# Side-chain swaps in a minibinder against a Planctomycetia protein

The target is the gamma-butyrobetaine hydroxylase-like N-terminal domain-containing protein from Planctomycetia.

Target sequence: MDAPKSIEASRDDRELRITWNDGHQSAYGFKYLREQCQCAQCVDEITGELLLDPDSVPTDIQINDAKLVGNYALKIIWSNGHDTGLYTWIRLRELCHSSTGQQPPTGTDD

Starting minibinder: NNVERAEEELEELFARLMEARDIIRMIRAAEGEEAERLLRELKRLLRDVKRDYLRNVRRYVSPKRRREFERMLSRLELAAKILEERIKAAQ

Predicted starting complex, target first:
């Protein structure tokens, strides 16, 4: 899976926006994206059981930093200190189909 | 320095293992030639990740990080073996 064409975080809208190489555009609310983290602290590696308590995620959570990890994933460092969240491009594209990706937010020309 | 470089590479290797998890999911939903192709990709990916880890990373990272990585790698290798046996049986 190839890295997307662009990635933009809006602090005001609390949303990550991605434009993919095929022209598809997706948007992910920060709280939702944090809740979907697949790292070993959030999901049991063996059973797939959710370890993250969704109620522990602040509604006003922000992205403090986001970095590309090679050509494979986006690393997100969250304002509540969670810093092990890696999101593969495959995973992000899947989340688009199962979340708010059907209704893009405002400003697709950012 | 070697420790900082190894930690950066470890992060990339974790991302590649998560990609392997995604491929496993794709194999489970695929059939025939597509499943075989994905399995070959998965096996190559795990082999390359393991090689790079052992060569460049393992000795420079903490025992805790080694245990985390090696646990995930071993589980994915087992999953790949199980999928391979399933695909062989379907032929």

Every structure and outcome here comes from computational prediction, and nothing has been measured at the bench.

## E11->Y and R25->N

With E11->Y and R25->N in binder helix 1, the modelled interface deteriorates relative to the starting design, which remains the incumbent. Originally, binder E11 packs against target V69 and forms a salt bridge with target K75, while binder R25 pairs with target E94. The variant has no reliable pose. Losing those charge pairs is a plausible cause, though the swaps' effects cannot be separated here.

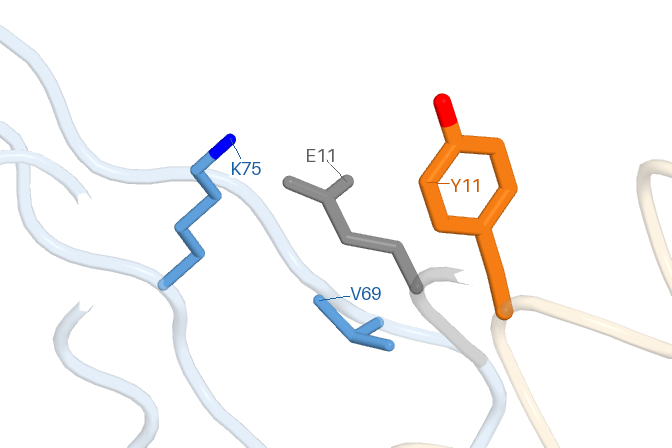
E11->Y beside target V69 and K75, with the old side chain gray, the new one orange and target residues blue. Throughout, dashed lines are the polar contacts of just the one model drawn; the discussion ignores those that don't recur across predictions.

## M72->R

Swapping M72->R in helix 3 leaves the modelled interface essentially unchanged. The methionine only grazes target E45, whereas the arginine forms a salt bridge with it. An added charge pair need not pay off, perhaps because both partners must shed water. The incumbent keeps M72.

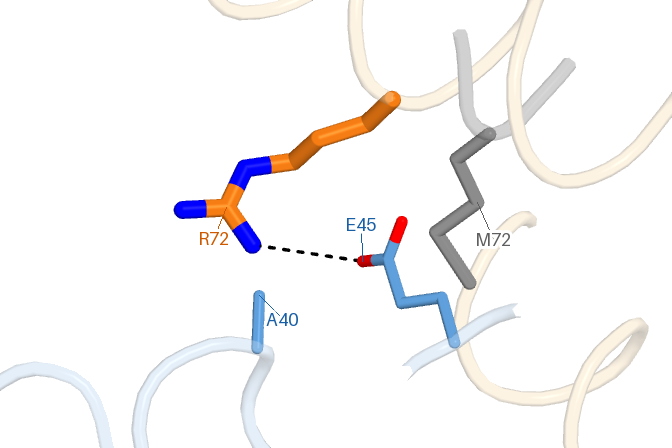
M72->R near target A40 and E45.

## P63->K

The modelled interface holds steady with P63->K in helix 3. Neither proline nor lysine makes lasting contact with the target, which fits the neutral result. The swap is not kept.

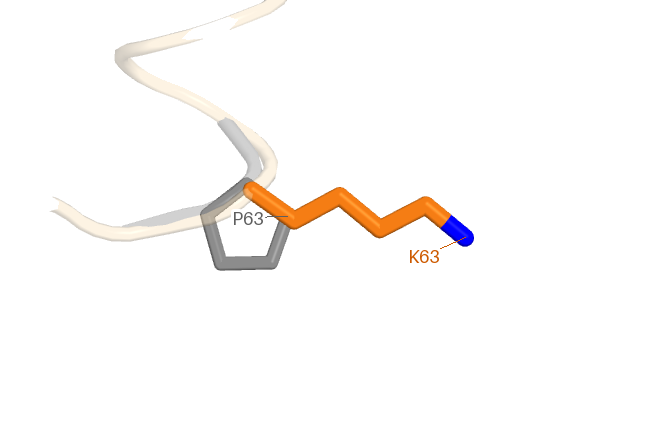
P63->K, with the old binder laid onto the new pose and no target residue close enough to draw.

## E11->A

On its own, E11->A makes the modelled interface deteriorate, and it is dropped. Alanine has neither the charge to pair with target K75 nor glutamate's reach toward target V69, and the binder's placement becomes uncertain. This isolated swap suggests that binder E11 helps anchor helix 1 on the target's strands.

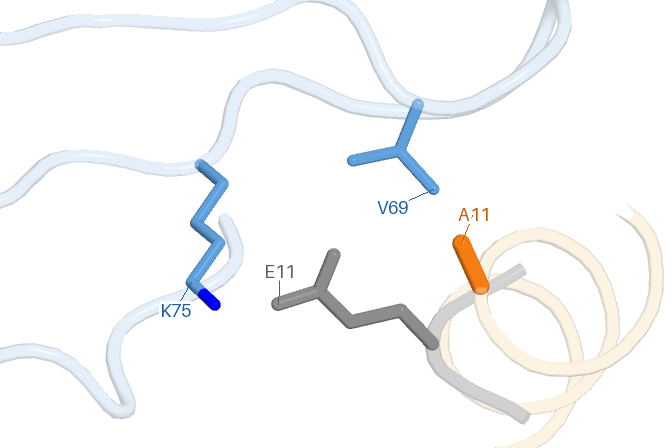
E11->A next to target V69 and K75.

## A15->L

The modelled interface deteriorates with A15->L in helix 1. The alanine lightly touches target V69, Y72, A73, L86 and T88, all strand residues, and with leucine no dependable pose emerges. The space is probably too tight for a larger side chain, so alanine stays.

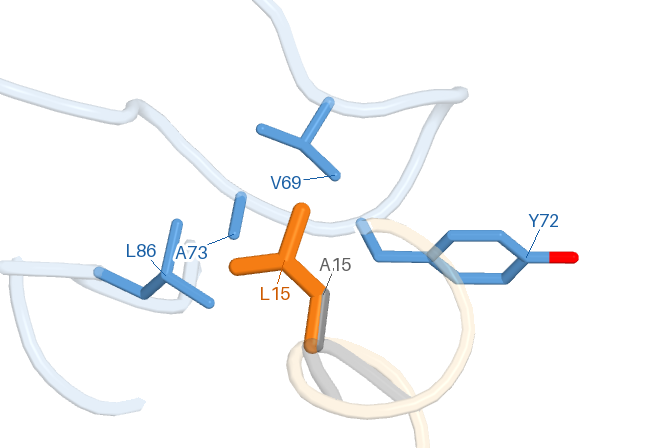
A15->L, laid onto the earlier design's pose, among target V69, Y72, A73 and L86.

## M26->F

With M26->F in helix 1, the modelled interface improves greatly. Methionine only brushes I90 on a target helix, while phenylalanine packs against it, plausibly because a rigid ring offers a broader hydrophobic face. Elsewhere, binder R21 gains a hydrogen bond to the backbone of target D44, and binder R71 and R75 gain salt bridges to target E45 and D44, respectively. This variant becomes the incumbent.

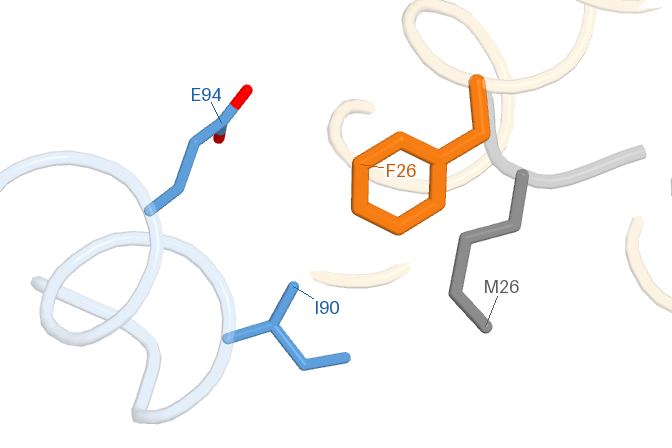
M26->F beside target I90 and E94.

## E41->R

After E41->R in helix 2, the modelled interface deteriorates sharply. Binder E41 has no persistent target contact, yet the variant cannot be placed with confidence. The contacts do not explain this, and the swap is discarded.

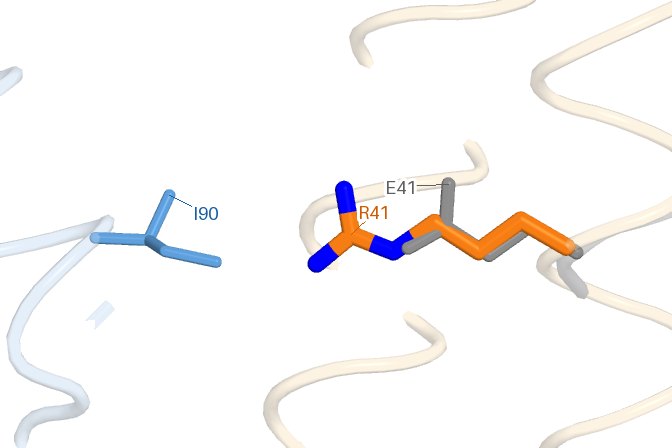
E41->R shown with target I90.

## M72->R on the F26 background

When M72->R is made in the incumbent carrying F26, the modelled interface deteriorates. Arginine replaces a glancing contact on target E45 with packing and a salt bridge, but binder R75 stops packing against that same glutamate. The arginines may compete for it in this setting. M72 stays.

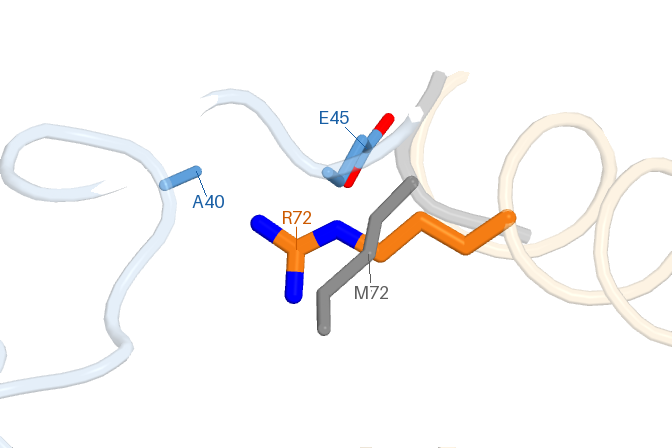
M72->R alongside target A40 and E45.

## E11->K and R75->K

Combining E11->K with R75->K in the binder makes the modelled interface deteriorate severely, and no trustworthy pose remains. The first swap puts a positive charge where the binder faced target K75, which would be expected to repel it. The second removes a helix 3 arginine that bridges to target D44 and E45 and lies against target E45 and I46. Either could be responsible, and neither is kept.

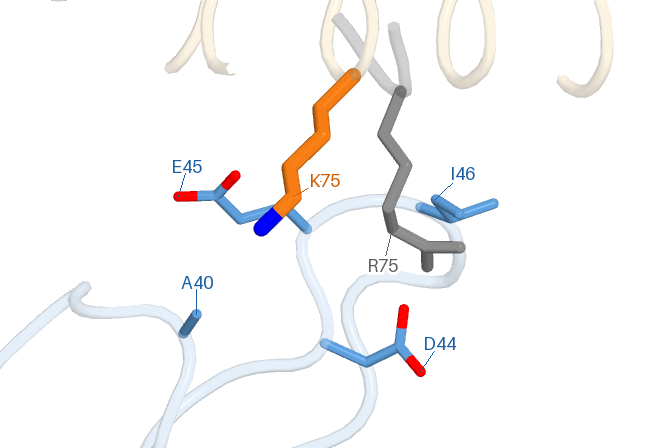
Binder R75->K with target A40, D44, E45 and I46.

## L13->A

The modelled interface improves with L13->A in helix 1. Neither side chain touches the target consistently, so the contacts offer no explanation, although an indirect effect on helix packing is possible. The incumbent now carries A13 and F26.

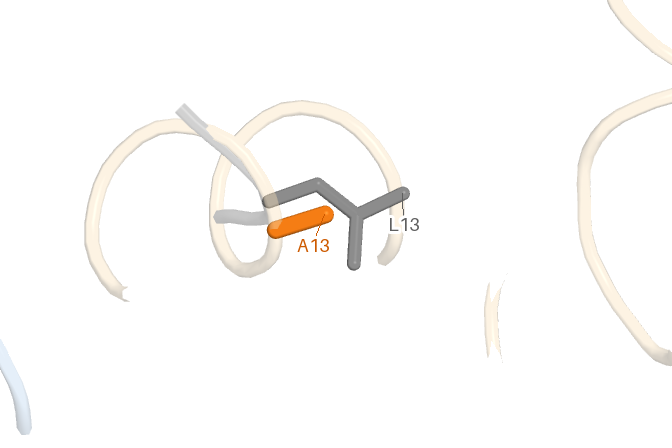
L13->A, with no target residue near enough to show.

## R21->M

Making R21->M in helix 1 improves the modelled interface. Arginine hydrogen-bonds to the backbone of target Q38, V43 and D44 and rests against target E45. Methionine keeps only the packing, while binder M72 and L76 now also settle against target E45. A slimmer, neutral side chain may let this target loop sit closer to helix 3, outweighing the lost hydrogen bonds. M21 joins the incumbent.

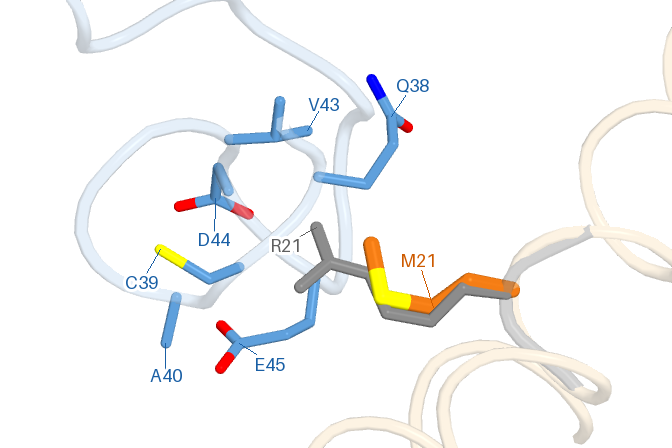
R21->M beside target Q38, C39, A40, V43, D44 and E45.

## E11->Q and D22->T

The pair E11->Q and D22->T causes the modelled interface to deteriorate markedly. Glutamine loses the salt bridge to target K75 and only skims target V69, K75 and L86. Threonine loses the aspartate's hydrogen bond to target T88 and its packing against target T88 and I90. Binder A15 also comes away from target Y72.

Removing a negative charge near target E94 does not compensate, nor does new packing of binder M21 on target V43 and binder F26 on target E94. The lost polar contacts probably matter more, though each swap's share is unknown. Both are dropped.

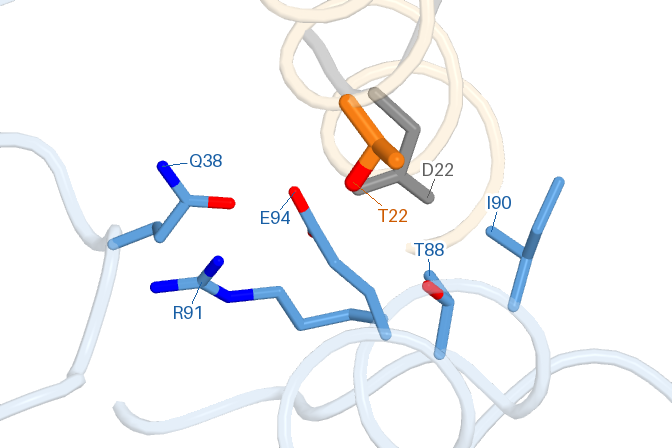
D22->T among target Q38, T88, I90, R91 and E94.

## E19->A and L78->V

The modelled interface deteriorates steeply with E19->A in helix 1 and L78->V in helix 3. Binder E19 packs against target T88 and binder L78 against target I46, and their shorter replacements hardly reach those partners. Packing also disappears between binder E12 and target Y72, and between binder R25 and target R91. Reach seems to matter at one or both positions, and the incumbent stands.

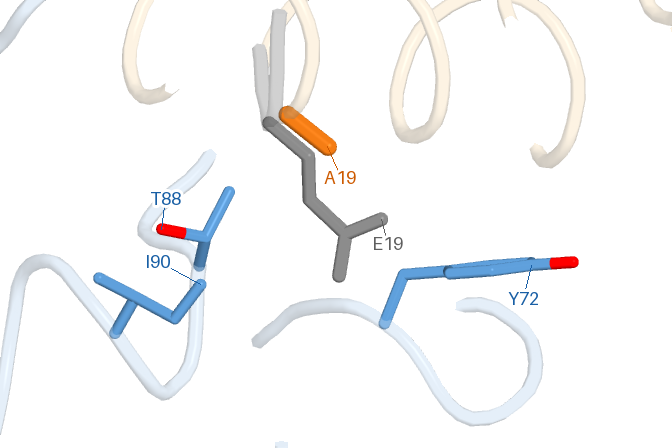
E19->A near target Y72, T88 and I90.

## R75->L

With binder R75->L alone, the modelled interface deteriorates badly. Leucine might suit target I46, but it cannot replace the arginine's salt bridges to target D44 and E45, and the prediction finds no convincing pose. This acidic loop appears to need a positive partner here, so arginine stays.

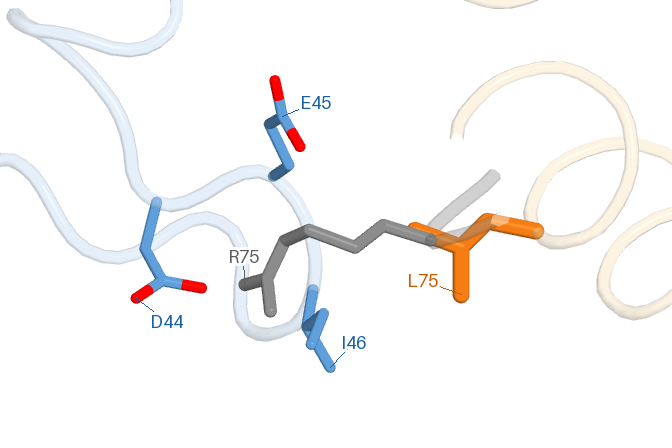
R75->L facing target D44, E45 and I46.

## M18->E and M72->R

Together, M18->E and M72->R improve the modelled interface. At binder position 18, glutamate keeps the contact with target L86 but gives up target Q38. At position 72, where methionine packed only against target E45, arginine packs against target C39, A40 and E45, forms a salt bridge with E45 and hydrogen-bonds to the backbone of target Q38. Binder A15 gains packing on target V69, binder M21 on target V43, and binder R28 bonds to the backbone of target E45, while binder D22 leaves target I90.

M72->R alone did not help earlier, so its fuller fit may depend on binder E18, M21 or both. No variant isolates M18->E, and both swaps enter the incumbent.

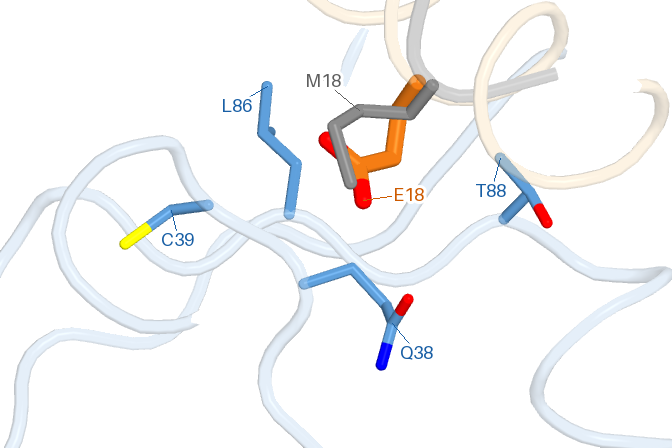
M18->E with target Q38, C39, L86 and T88.

## R72->K

Following R72->K, the modelled interface deteriorates. Lysine retains only the packing against target E45. Binder A15 and A79 also lose their packing on target V69 and I46, respectively, and binder R28 loses its bond to the target E45 backbone. Since the charge is unchanged, arginine's broad, hydrogen-bonding guanidinium group is the likely advantage in this background. R72 is retained.

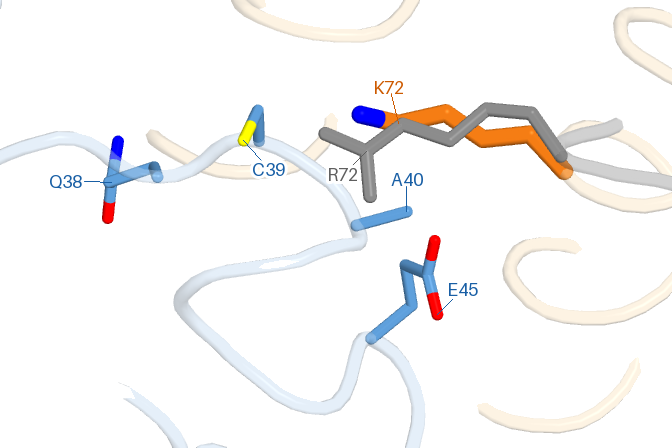
R72->K beside target Q38, C39, A40 and E45.

## E12->D and R75->K

The modelled interface deteriorates when the binder takes E12->D and R75->K. The shorter aspartate still meets target Y72 but no longer target G70. Lysine stays against target E45, yet loses the salt bridges to target D44 and E45 and the packing on target I46. Both swaps conserve charge, which points to shape or reach at one or both sites. Neither is carried forward.

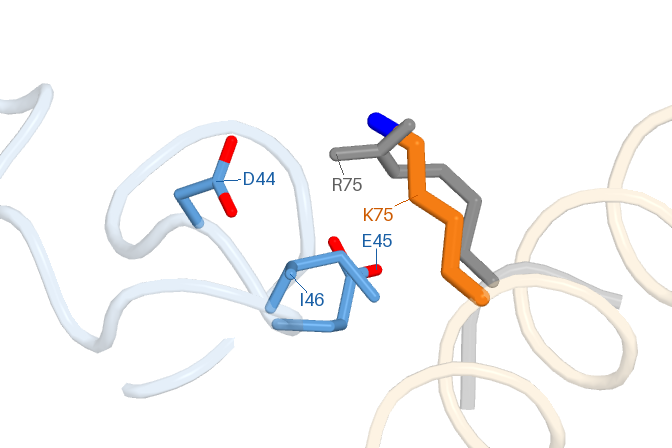
Binder R75->K near target D44, E45 and I46.

## What this target wants from a binder

The best design overall carries L13->A, M18->E, R21->M, M26->F and M72->R. Its modelled interface is confidently predicted and much improved over the start.

Final sequence: NNVERAEEELEEAFARLEEAMDIIRFIRAAEGEEAERLLRELKRLLRDVKRDYLRNVRRYVSPKRRREFERRLSRLELAAKILEERIKAAQ

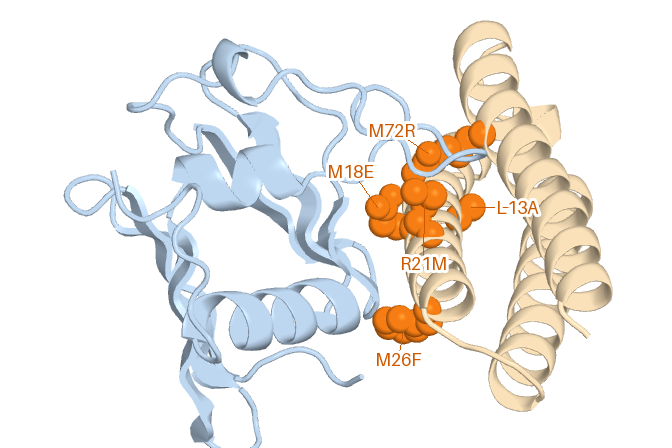
The final complex, with the target pale blue, the binder pale orange and side chains that differ from the start as orange spheres.

Along binder helix 1, the predictions favor glutamate at 11 for target K75, a small alanine at 15 against the strands, methionine at 21 for target V43 and E45, and phenylalanine at 26 for target I90. They also support keeping binder E12 by target G70 and Y72, binder E18 by target L86, binder E19 and D22 by target T88, and binder R25 by target E94, although these positions were only changed in pairs.

On helix 3, the predictions favor arginine at 75 for the target's acidic D44 and E45, with binder L78 covering target I46. Arginine at 72 is favored only in the later background, which includes binder E18 and M21.

The changes to avoid, by these predictions, are removing the negative charge at binder position 11, adding bulk at 15, shortening side chains that reach the target, and treating lysine as a stand-in for arginine. Away from the interface, they prefer alanine to leucine at 13 and glutamate to arginine at 41, for reasons the contacts do not reveal.